A binder for this site has to cover exposed aromatic and aliphatic side chains while accommodating the charged and polar groups scattered among them. The surface, mostly helical, belongs to a lysozyme inhibitor LprI N-terminal domain-containing protein from Flavobacterium, and the sequence used may be just one domain of it. All structures and binding effects here are computed estimates that still await experimental testing.

Target sequence: MNLKMMLLLIFPLASCLAQEINVRYQDSLVLLEKDLVKCIKEHSDNELDCRMEYYHALQYYEKEVYYAVSKIRDKTNTKAQTDEFIKAEVKWKDSSYWYLAKIMKEFQKTHPGKFVWTKGPGIKADARMFYQKNAQYFKDRINYLLSLVKS

Starting minibinder, 79 residues: MKYDVKNMSPEEVKEAVKELKEKVEELKAKGIEKLPKEEKRKVIKETVDVNDQIVEEDINDLKLISALRMMIAYLLPYE

A model of the two together, with the target as the first chain:
């Protein structure tokens, strides 16, 4: 098998890995969303716990997607390009904490001195929005990362 | 880095989160808005570092992660 034939085999294999990662993680996102919907239906008095668990699970999921995407990109990236991708992930994580602080501050303008888990009139709807915004921020990142390895 | 989660037992990780909770309660008792920013930033950095390491090490304890992220959410607006 000559070098050109080996390169031809490598390209189809790399495309299959990118497809597998996209299918795997999109299917997992669908399942995670179904688990959220089921949790809310079965535990309507604990809707916020369901949303909290969904939001926090997305942190582990973003990490897994980051490593899977990074592994594929490292096959063709220089060390400098790899270091830049690592730095971008660190920067995005820092941004995620500032986003969390921003929407907590927005929540606390309406509910001074309170947290999203506080019981009280009018808190549930705003706490729902808090968790929905944070979850969307992570889902947007996950989808962006997956877009980097679409074939 | 004060906390090295990779080399800590589950009990040590829970104790670290408890220590951070106590630090946050102390900041609250002192009146967090009037404290020096450096004091708040130190606790924020420690809390973020533990949260990041718990996620990195796949320590799937949603109670710990929820507590850490809520402490971060509480502290950062005052930075």
């Amino acid at each position: 098998m000559n070098l050109k034939m080996m390169l031809l085999l490598i390209f189809p294999l790399a495309s299959c890995l990118a497809q597998e990662i996209n299918v795997r993680y999109q299917d997992s996102l669908v399942l995670l969303e179904k688990d959220l919907v089921k949790c809310i239906k079965e535990h309507s008095d604990n809707e916020l716990d369901c949303r909290m668990e969904y939001y926090h699970a997305l942190q582990y999921y973003e990490k897994e997607v980051y490593y899977a995407v990074s592994k594929i990109r490292d096959k063709t990236n220089t060390k400098a390009q790899t270091d830049e991708f690592i730095k971008a992930e660190v920067k995005w994580k820092d941004s995620s904490y500032w986003y969390l602080a921003k929407i907590m501050k927005e929540f606390q303008k309406t509910h001074p001195g309170k947290f999203v888990w506080t019981k009280g009139p009018g808190i549930k709807a705003d706490a729902r929005m808090f968790y929905q915004k944070n979850a969307q921020y992570f889902k947007d990142r996950i989808n962006y990362l997956l877009s980097l390895v679409k074939s | 880095m004060k906390y090295d989660v990779k080399n800590m037992s589950p009990e040590e990780v829970k104790e670290a989160v408890k220590e951070l909770k106590e630090k946050v309660e102390e900041l609250k008792a002192k009146g967090i808005e009037k404290l020096p920013k450096e004091e708040k930033r130190k606790v924020i950095k420690e809390t973020v570092d533990v949260n990041d390491q718990i996620v990195e090490e796949d320590i799937n304890d949603l109670k710990l992660i929820s507590a850490l992220r809520m402490m971060i959410a509480y502290l950062l607006p005052y930075e």

The binder approaches with its second and third helices and the loop between them. From helix 2, V48, N51 and D52 gather around the target's Y97, while V55 and E56 meet the target's Y60, K63 and Y67. Helix 3 runs from the target's E53 and H56 across to its W98 and A101.

The first round combines V55S, D58E and P77L, and predicted binding is sharply reduced. Originally, V55 rests against the target's Y60 and K63, loop residue D58 forms a salt bridge with that lysine, and P77 touches the target's A101. The variant has no reliable docked position, so there are no new contacts to examine and no single edit to blame.

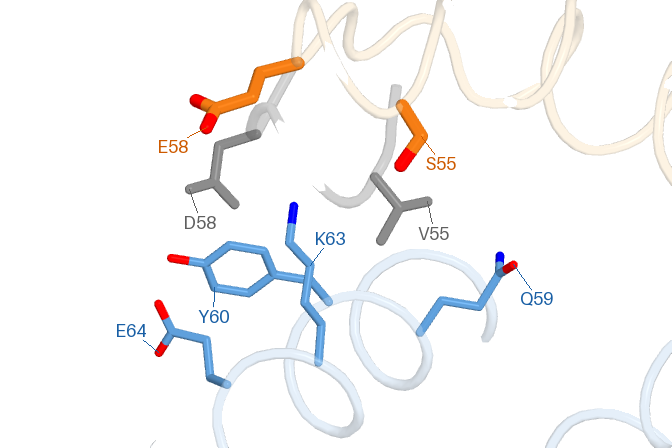
Binder edits V55S and D58E beside target Q59, Y60, K63 and E64, with old side chains gray, new ones orange and target residues blue. The close-ups each come from a single predicted structure, whose polar contacts are dashed; a bond that most other predictions lack is treated as absent in the text.

With L62Q, early in helix 3, predicted binding is essentially unchanged. Leucine lies against the target's E53 and H56; glutamine keeps the E53 contact and hydrogen-bonds to the histidine. A polar interaction seems to substitute about evenly for nonpolar packing here, and the starting design stays.

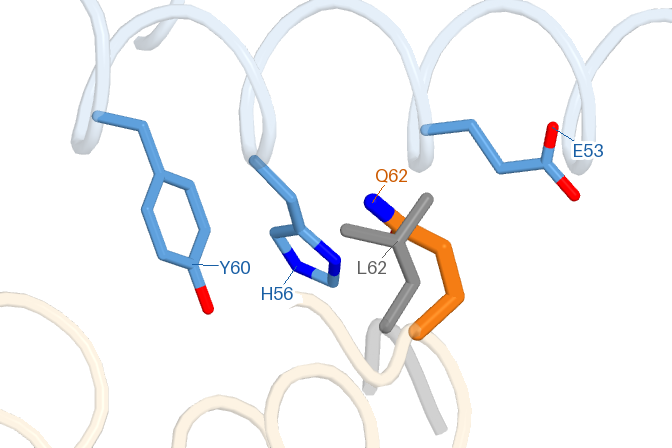
Binder edit L62Q with target E53, H56 and Y60.

E79G, at the binder's C terminus, greatly reduces predicted binding. Glutamate leans on the target's W98, whereas glycine makes no lasting contact, and the binder's D52 also stops packing against the target's Y97. Even a charged side chain can cover an indole with its methylene groups, which may help steady this end of the binder.

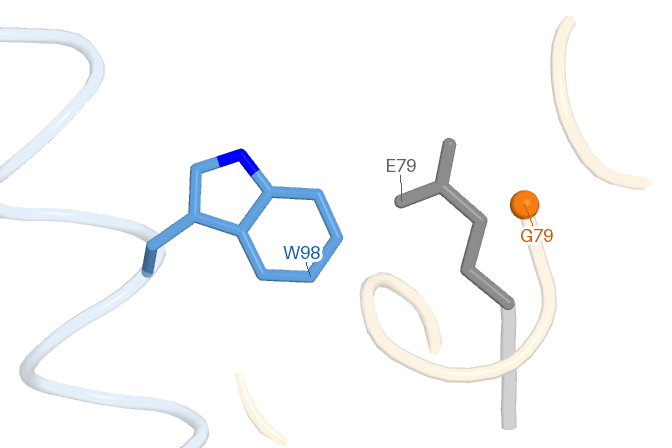
Binder edit E79G next to target W98.

Next comes A73P, and predicted binding is severely reduced. Alanine in helix 3 fits against the target's L100 and M104, but the proline variant cannot be placed with confidence. Proline lacks the amide hydrogen that a helix needs, so it probably distorts the segment carrying much of the interface.

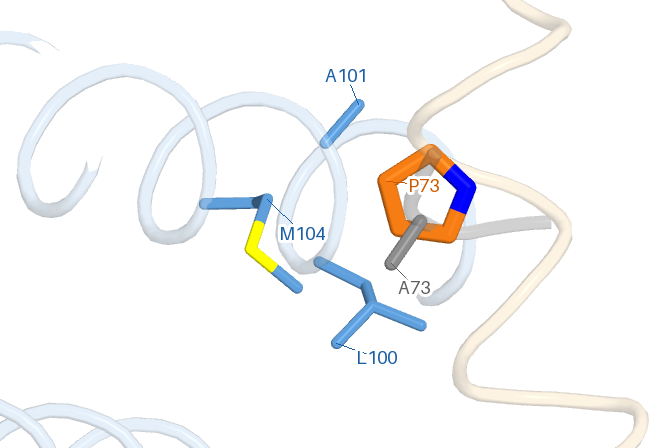
Binder edit A73P with target L100, A101 and M104.

L76Y improves predicted binding and gives a new best design so far. Leucine, late in helix 3, touches the target's Y97, W98 and A101. Tyrosine keeps the aromatic neighbours and exchanges A101 for the target's D94, which it both rests against and hydrogen-bonds to. A ring tipped with a hydroxyl plausibly suits an aromatic patch bordered by a carboxylate. The binder's I72 also gains contact with the target's L100.

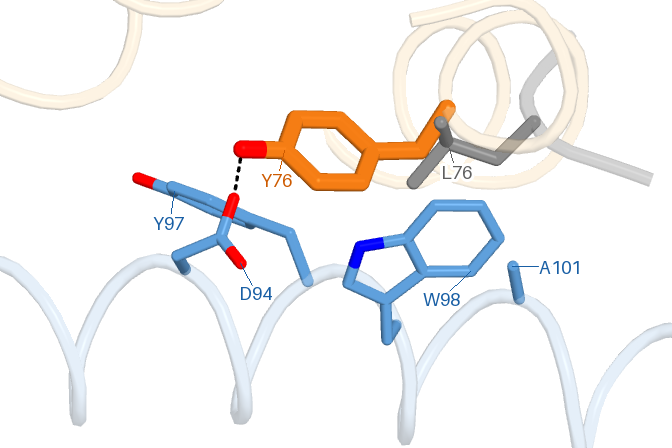
Binder edit L76Y among target D94, Y97, W98 and A101.

When Y76F removes that hydroxyl, predicted binding is reduced. Phenylalanine still sits against the target's D94, Y97 and W98, but cannot make the hydrogen bond. This suggests that a ring reaching as far as the aspartate does better with a donor to offer it. Tyrosine stays.

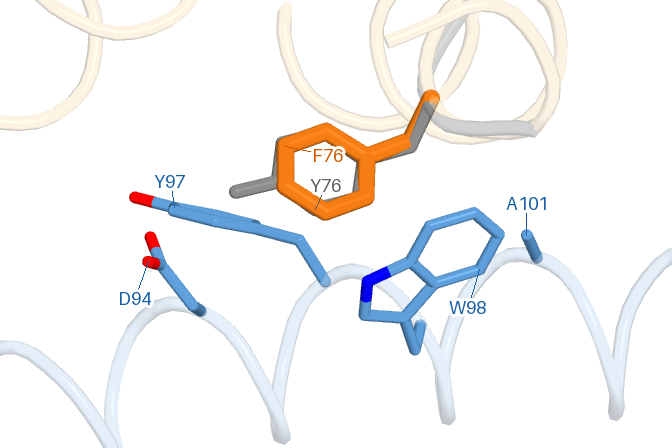
Binder edit Y76F with target D94, Y97, W98 and A101.

The next edit is R69L, in the middle of helix 3; predicted binding is improved, and the leucine is carried forward. Arginine hydrogen-bonds to the target's Q59 and lies along Q59 and L100. Leucine gives up the bond and nestles among the target's Y55, L100 and F130, a hydrophobic cluster that probably accepts it more readily than a charged group. Along the same helix, binder L62, I65 and S66 gain contacts with target D49, M52 and W117, respectively, though binder M70 loses some packing.

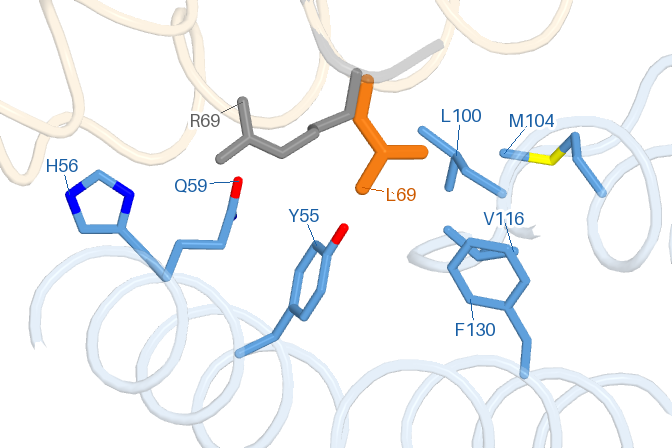
Binder edit R69L with target Y55, Q59, L100, F130 and their neighbours.

On this background, Y76W reduces predicted binding. Tryptophan covers the same target residues as tyrosine, D94, Y97 and W98, without hydrogen-bonding to the aspartate. Farther away, binder E56 loses its packing against target Y67. The larger ring apparently offers nothing to repay these losses.

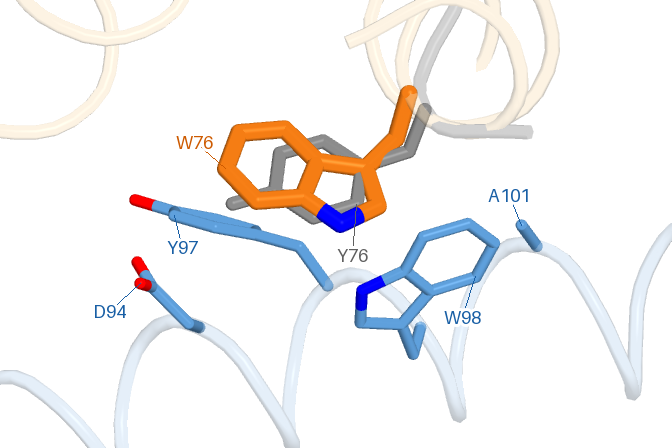
Binder edit Y76W beside target D94, Y97, W98 and A101.

E56R, N60Q and L62I arrive together, and predicted binding is reduced. Binder E56 gives up its hydrogen bond and packing with the target's Y67, and the arginine sits near the target's K63, like charge against like. Binder Q60 loses asparagine's faint touch on target H56, while I62 keeps target M52 and E53 but no longer reaches D49. Repulsion is a plausible contributor, although the edits cannot be separated.

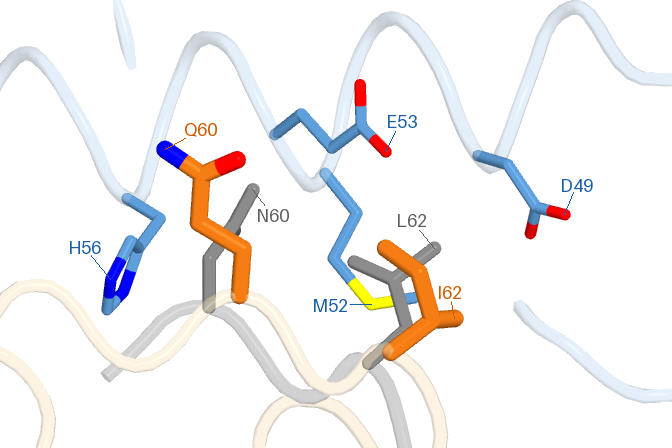
Binder edits L62I and N60Q with target D49, M52, E53 and H56.

Y76V leaves predicted binding roughly unchanged, so the best design so far keeps tyrosine. Valine touches the target's Y97 and W98 without reaching D94, and the binder's E79 no longer lies near that like-charged aspartate. The hydrogen bond is therefore dispensable. Perhaps a side chain can either satisfy D94 or stay clear of it, though the contacts do not explain why valine matches tyrosine when leucine, on an earlier background, falls short.

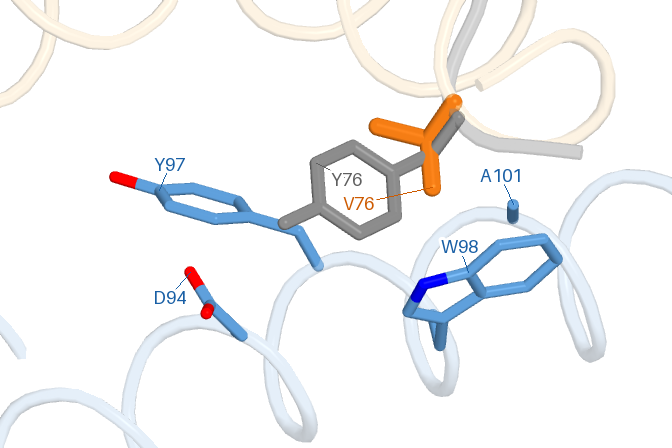
Binder edit Y76V facing target D94, Y97, W98 and A101.

After V48R, I59Q and L62I, predicted binding is strongly reduced. Arginine keeps valine's contact with the target's Y97 and adds a salt bridge to its D94, but binder Y76 stops packing against that aspartate. Binder Q59 preserves the backbone hydrogen bond to target H56, and I62 again loses target D49. Whichever edit is responsible, a new salt bridge is not enough to carry the set.

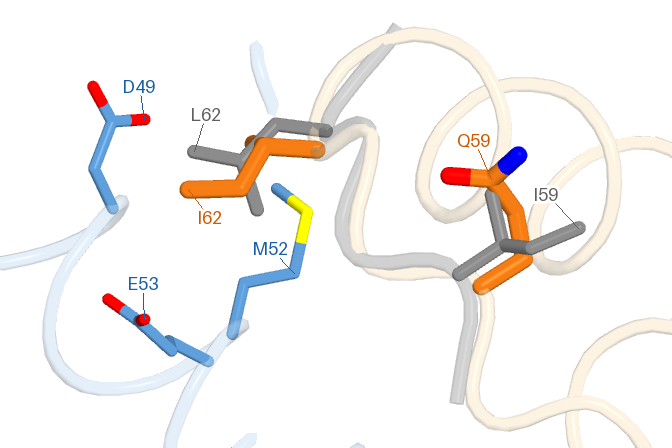
Binder edits L62I and I59Q with target D49, M52 and E53.

The aromatic edits D52F, I65Y and L69F reduce predicted binding by a wide margin. Binder F52 trades aspartate's hydrogen bond to target Y97 for contact with K93. Binder Y65 extends beyond target M52 and H56 to Y55 and Q59, hydrogen-bonding to the latter, and F69 adds target M52 and W117 to leucine's partners. The whole binder shifts, and its A73 loses the target's M104. The added bulk may be forcing a poorer fit despite the extra local contacts.

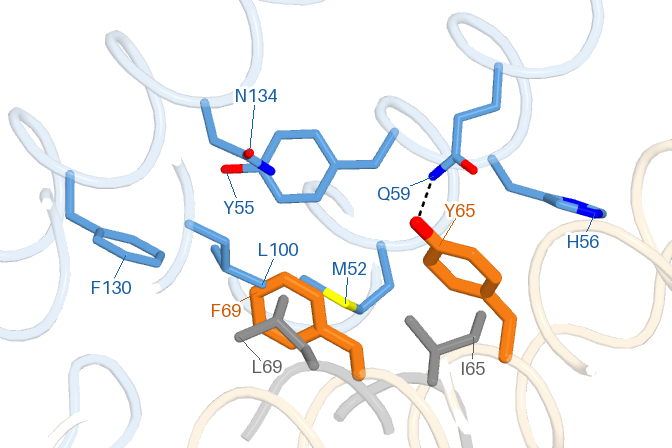
Binder edits L69F and I65Y among target M52, Y55, H56, Q59, L100 and F130.

I59V shortens a side chain in the binder's connecting loop, and predicted binding is greatly reduced. Both residues make the same backbone hydrogen bond to the target's H56, so the local contacts do not explain it. Elsewhere, binder L69 and P77 lose target L100 and A101, while helix 1 picks up target F115. Isoleucine may help set how the helices are presented.

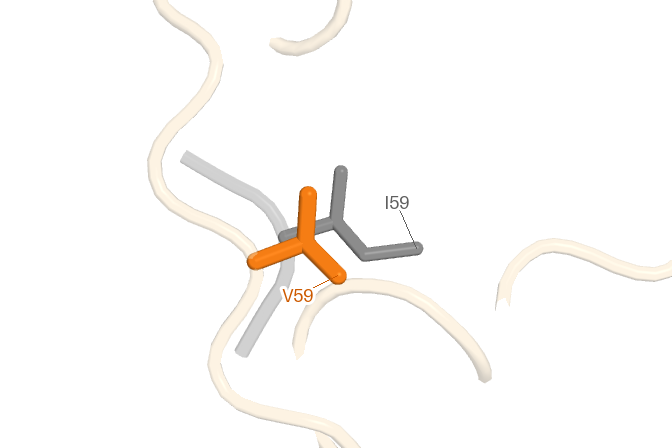
Binder edit I59V, with no target residue close enough to draw.

D52G brings a steep reduction in predicted binding. The aspartate in helix 2 hydrogen-bonds to the target's Y97; with glycine, no dependable bound arrangement emerges. Losing that bond and loosening the helix could both contribute.

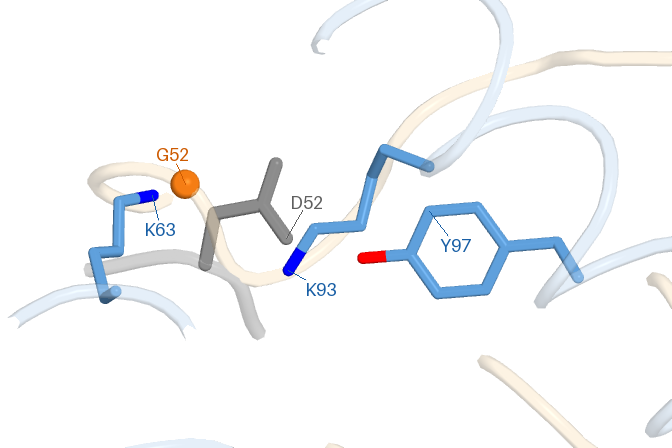
Binder edit D52G, with the variant laid onto the earlier design's pose, near target K63, K93 and Y97.

E22K, I65T and P77M together improve predicted binding, and all three enter the best design so far. Proline touches only the target's A101, whereas methionine stretches across A101, M104 and K105, and may also suit the end of helix 3 better. Threonine keeps isoleucine's contact with target H56 but releases M52, which binder L69 now reaches. Binder position 22, in helix 1, has no stable target contact before or after. The wider methionine packing is an attractive explanation, but its contribution is not isolated.

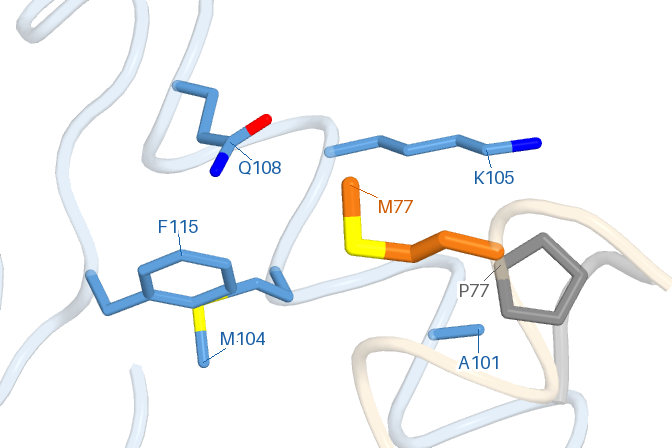
Binder edit P77M, with the old binder laid onto the new pose, beside target A101, M104, K105, Q108 and F115.

The combination V55D, M77I and E79K sharply reduces predicted binding. Isoleucine retains methionine's target partners, and lysine keeps target W98 while adding a salt bridge to D94. Aspartate, however, replaces valine's packing against target Q59 and Y60 with a backbone hydrogen bond to H56, and binder D58 loses its own bond to that histidine. Putting charge at a packing position is the likeliest problem, though the other edits may share the cost.

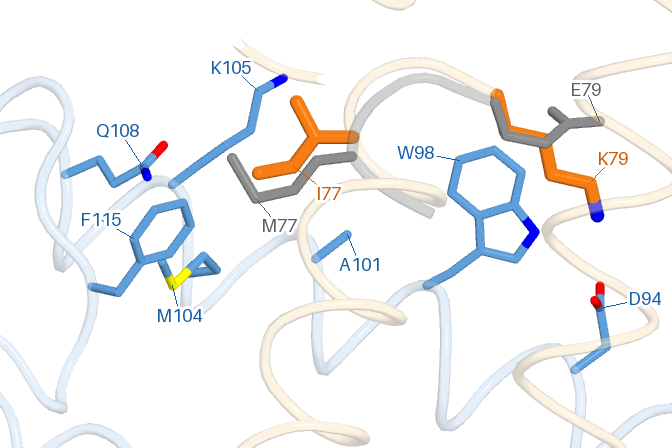
Binder edits M77I and E79K with target D94, W98, A101, M104 and K105.

With S66V, in helix 3, predicted binding is heavily reduced. Serine only grazes the target's M52, while valine presses against M52 and W117. Meanwhile helix 1 gains contacts with the target's G113 and F115, and binder D52 loses its hydrogen bond to target Y97. Extra bulk here may tilt the binder at the expense of that distant interaction.

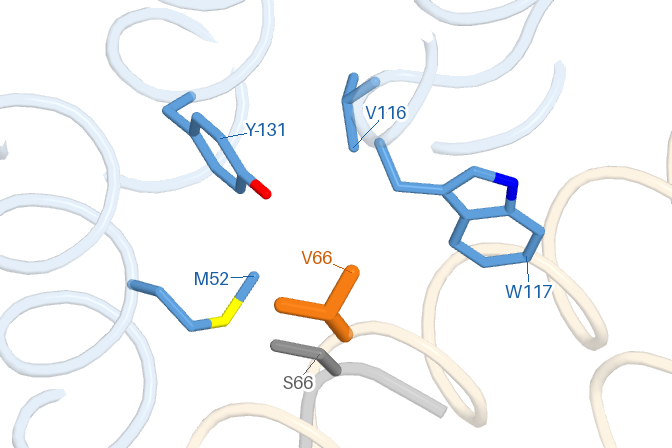
Binder edit S66V among target M52, V116, W117 and Y131.

The edit D52I reduces predicted binding. Isoleucine lies against the target's K93 and cannot replace aspartate's hydrogen bond to Y97; new backbone bonds from binder V55 and E56 to target K63 apparently do not compensate. Like the glycine and phenylalanine variants, this points to a preference for an acceptor facing the tyrosine hydroxyl.

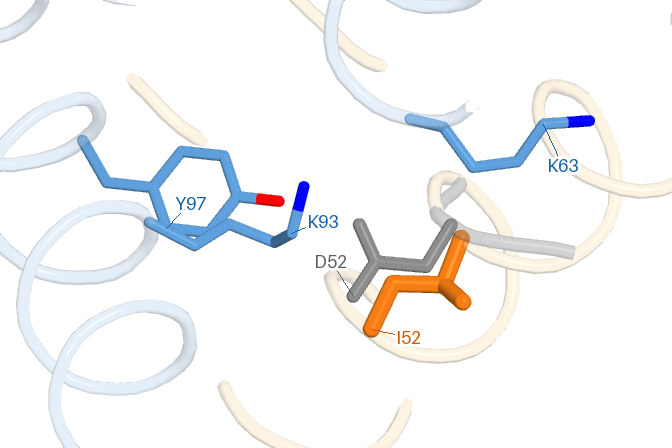
Binder edit D52I with target K63, K93 and Y97.

When V55S is made alone, predicted binding is greatly reduced. Valine covers the target's Q59 and Y60, but serine holds no persistent contact. Its binder neighbours suffer too: E56 lets go of target Y67, and D58 loses its hydrogen bond to target H56. Valine seems to seat this end of helix 2, consistent with both earlier combinations that make the position polar.

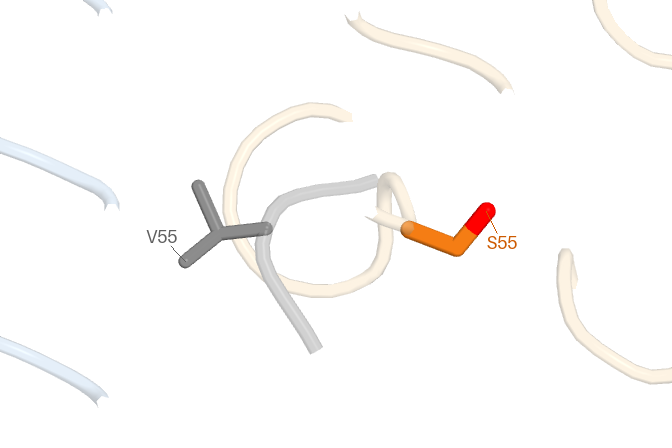
Binder edit V55S, with the old binder laid onto the new pose and no target residue near enough to draw.

The best design overall carries E22K, I65T, R69L, L76Y and P77M. Its predicted binding is greatly improved over the start, and its interface is modelled with confidence.

Final sequence: MKYDVKNMSPEEVKEAVKELKKKVEELKAKGIEKLPKEEKRKVIKETVDVNDQIVEEDINDLKLTSALLMMIAYLYMYE

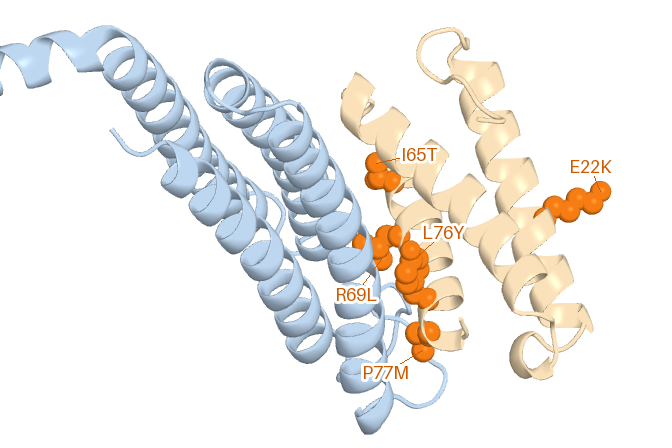
The whole final complex, with the target pale blue, the binder pale orange and side chains that differ from the start as orange spheres.

Against this target, the predictions favor a helix of moderately sized nonpolar side chains supported by well-placed hydrogen bonds. On binder helix 3, that means leucine at 69 for the cluster around target Y55 and L100, with small residues kept at 66 and 73. Binder position 76 should cover target Y97 and W98, either with tyrosine, which also bonds to D94, or about equally with valine. Methionine at 77 and threonine at 65 are supported only as a set with K22. Elsewhere on the binder, the predictions favor aspartate at 52 for target Y97, valine at 55 for target Q59 and Y60, isoleucine at 59 in the loop, and the retained glutamates at 56 and 79 for target Y67 and W98.

They disfavor proline at binder position 73, glycine at 52 or 79, polar replacements at 55, and phenylalanine or tryptophan at 76. Added bulk and new salt bridges deserve a check across the whole interface, since in these models a local gain often comes with lost contacts some distance away.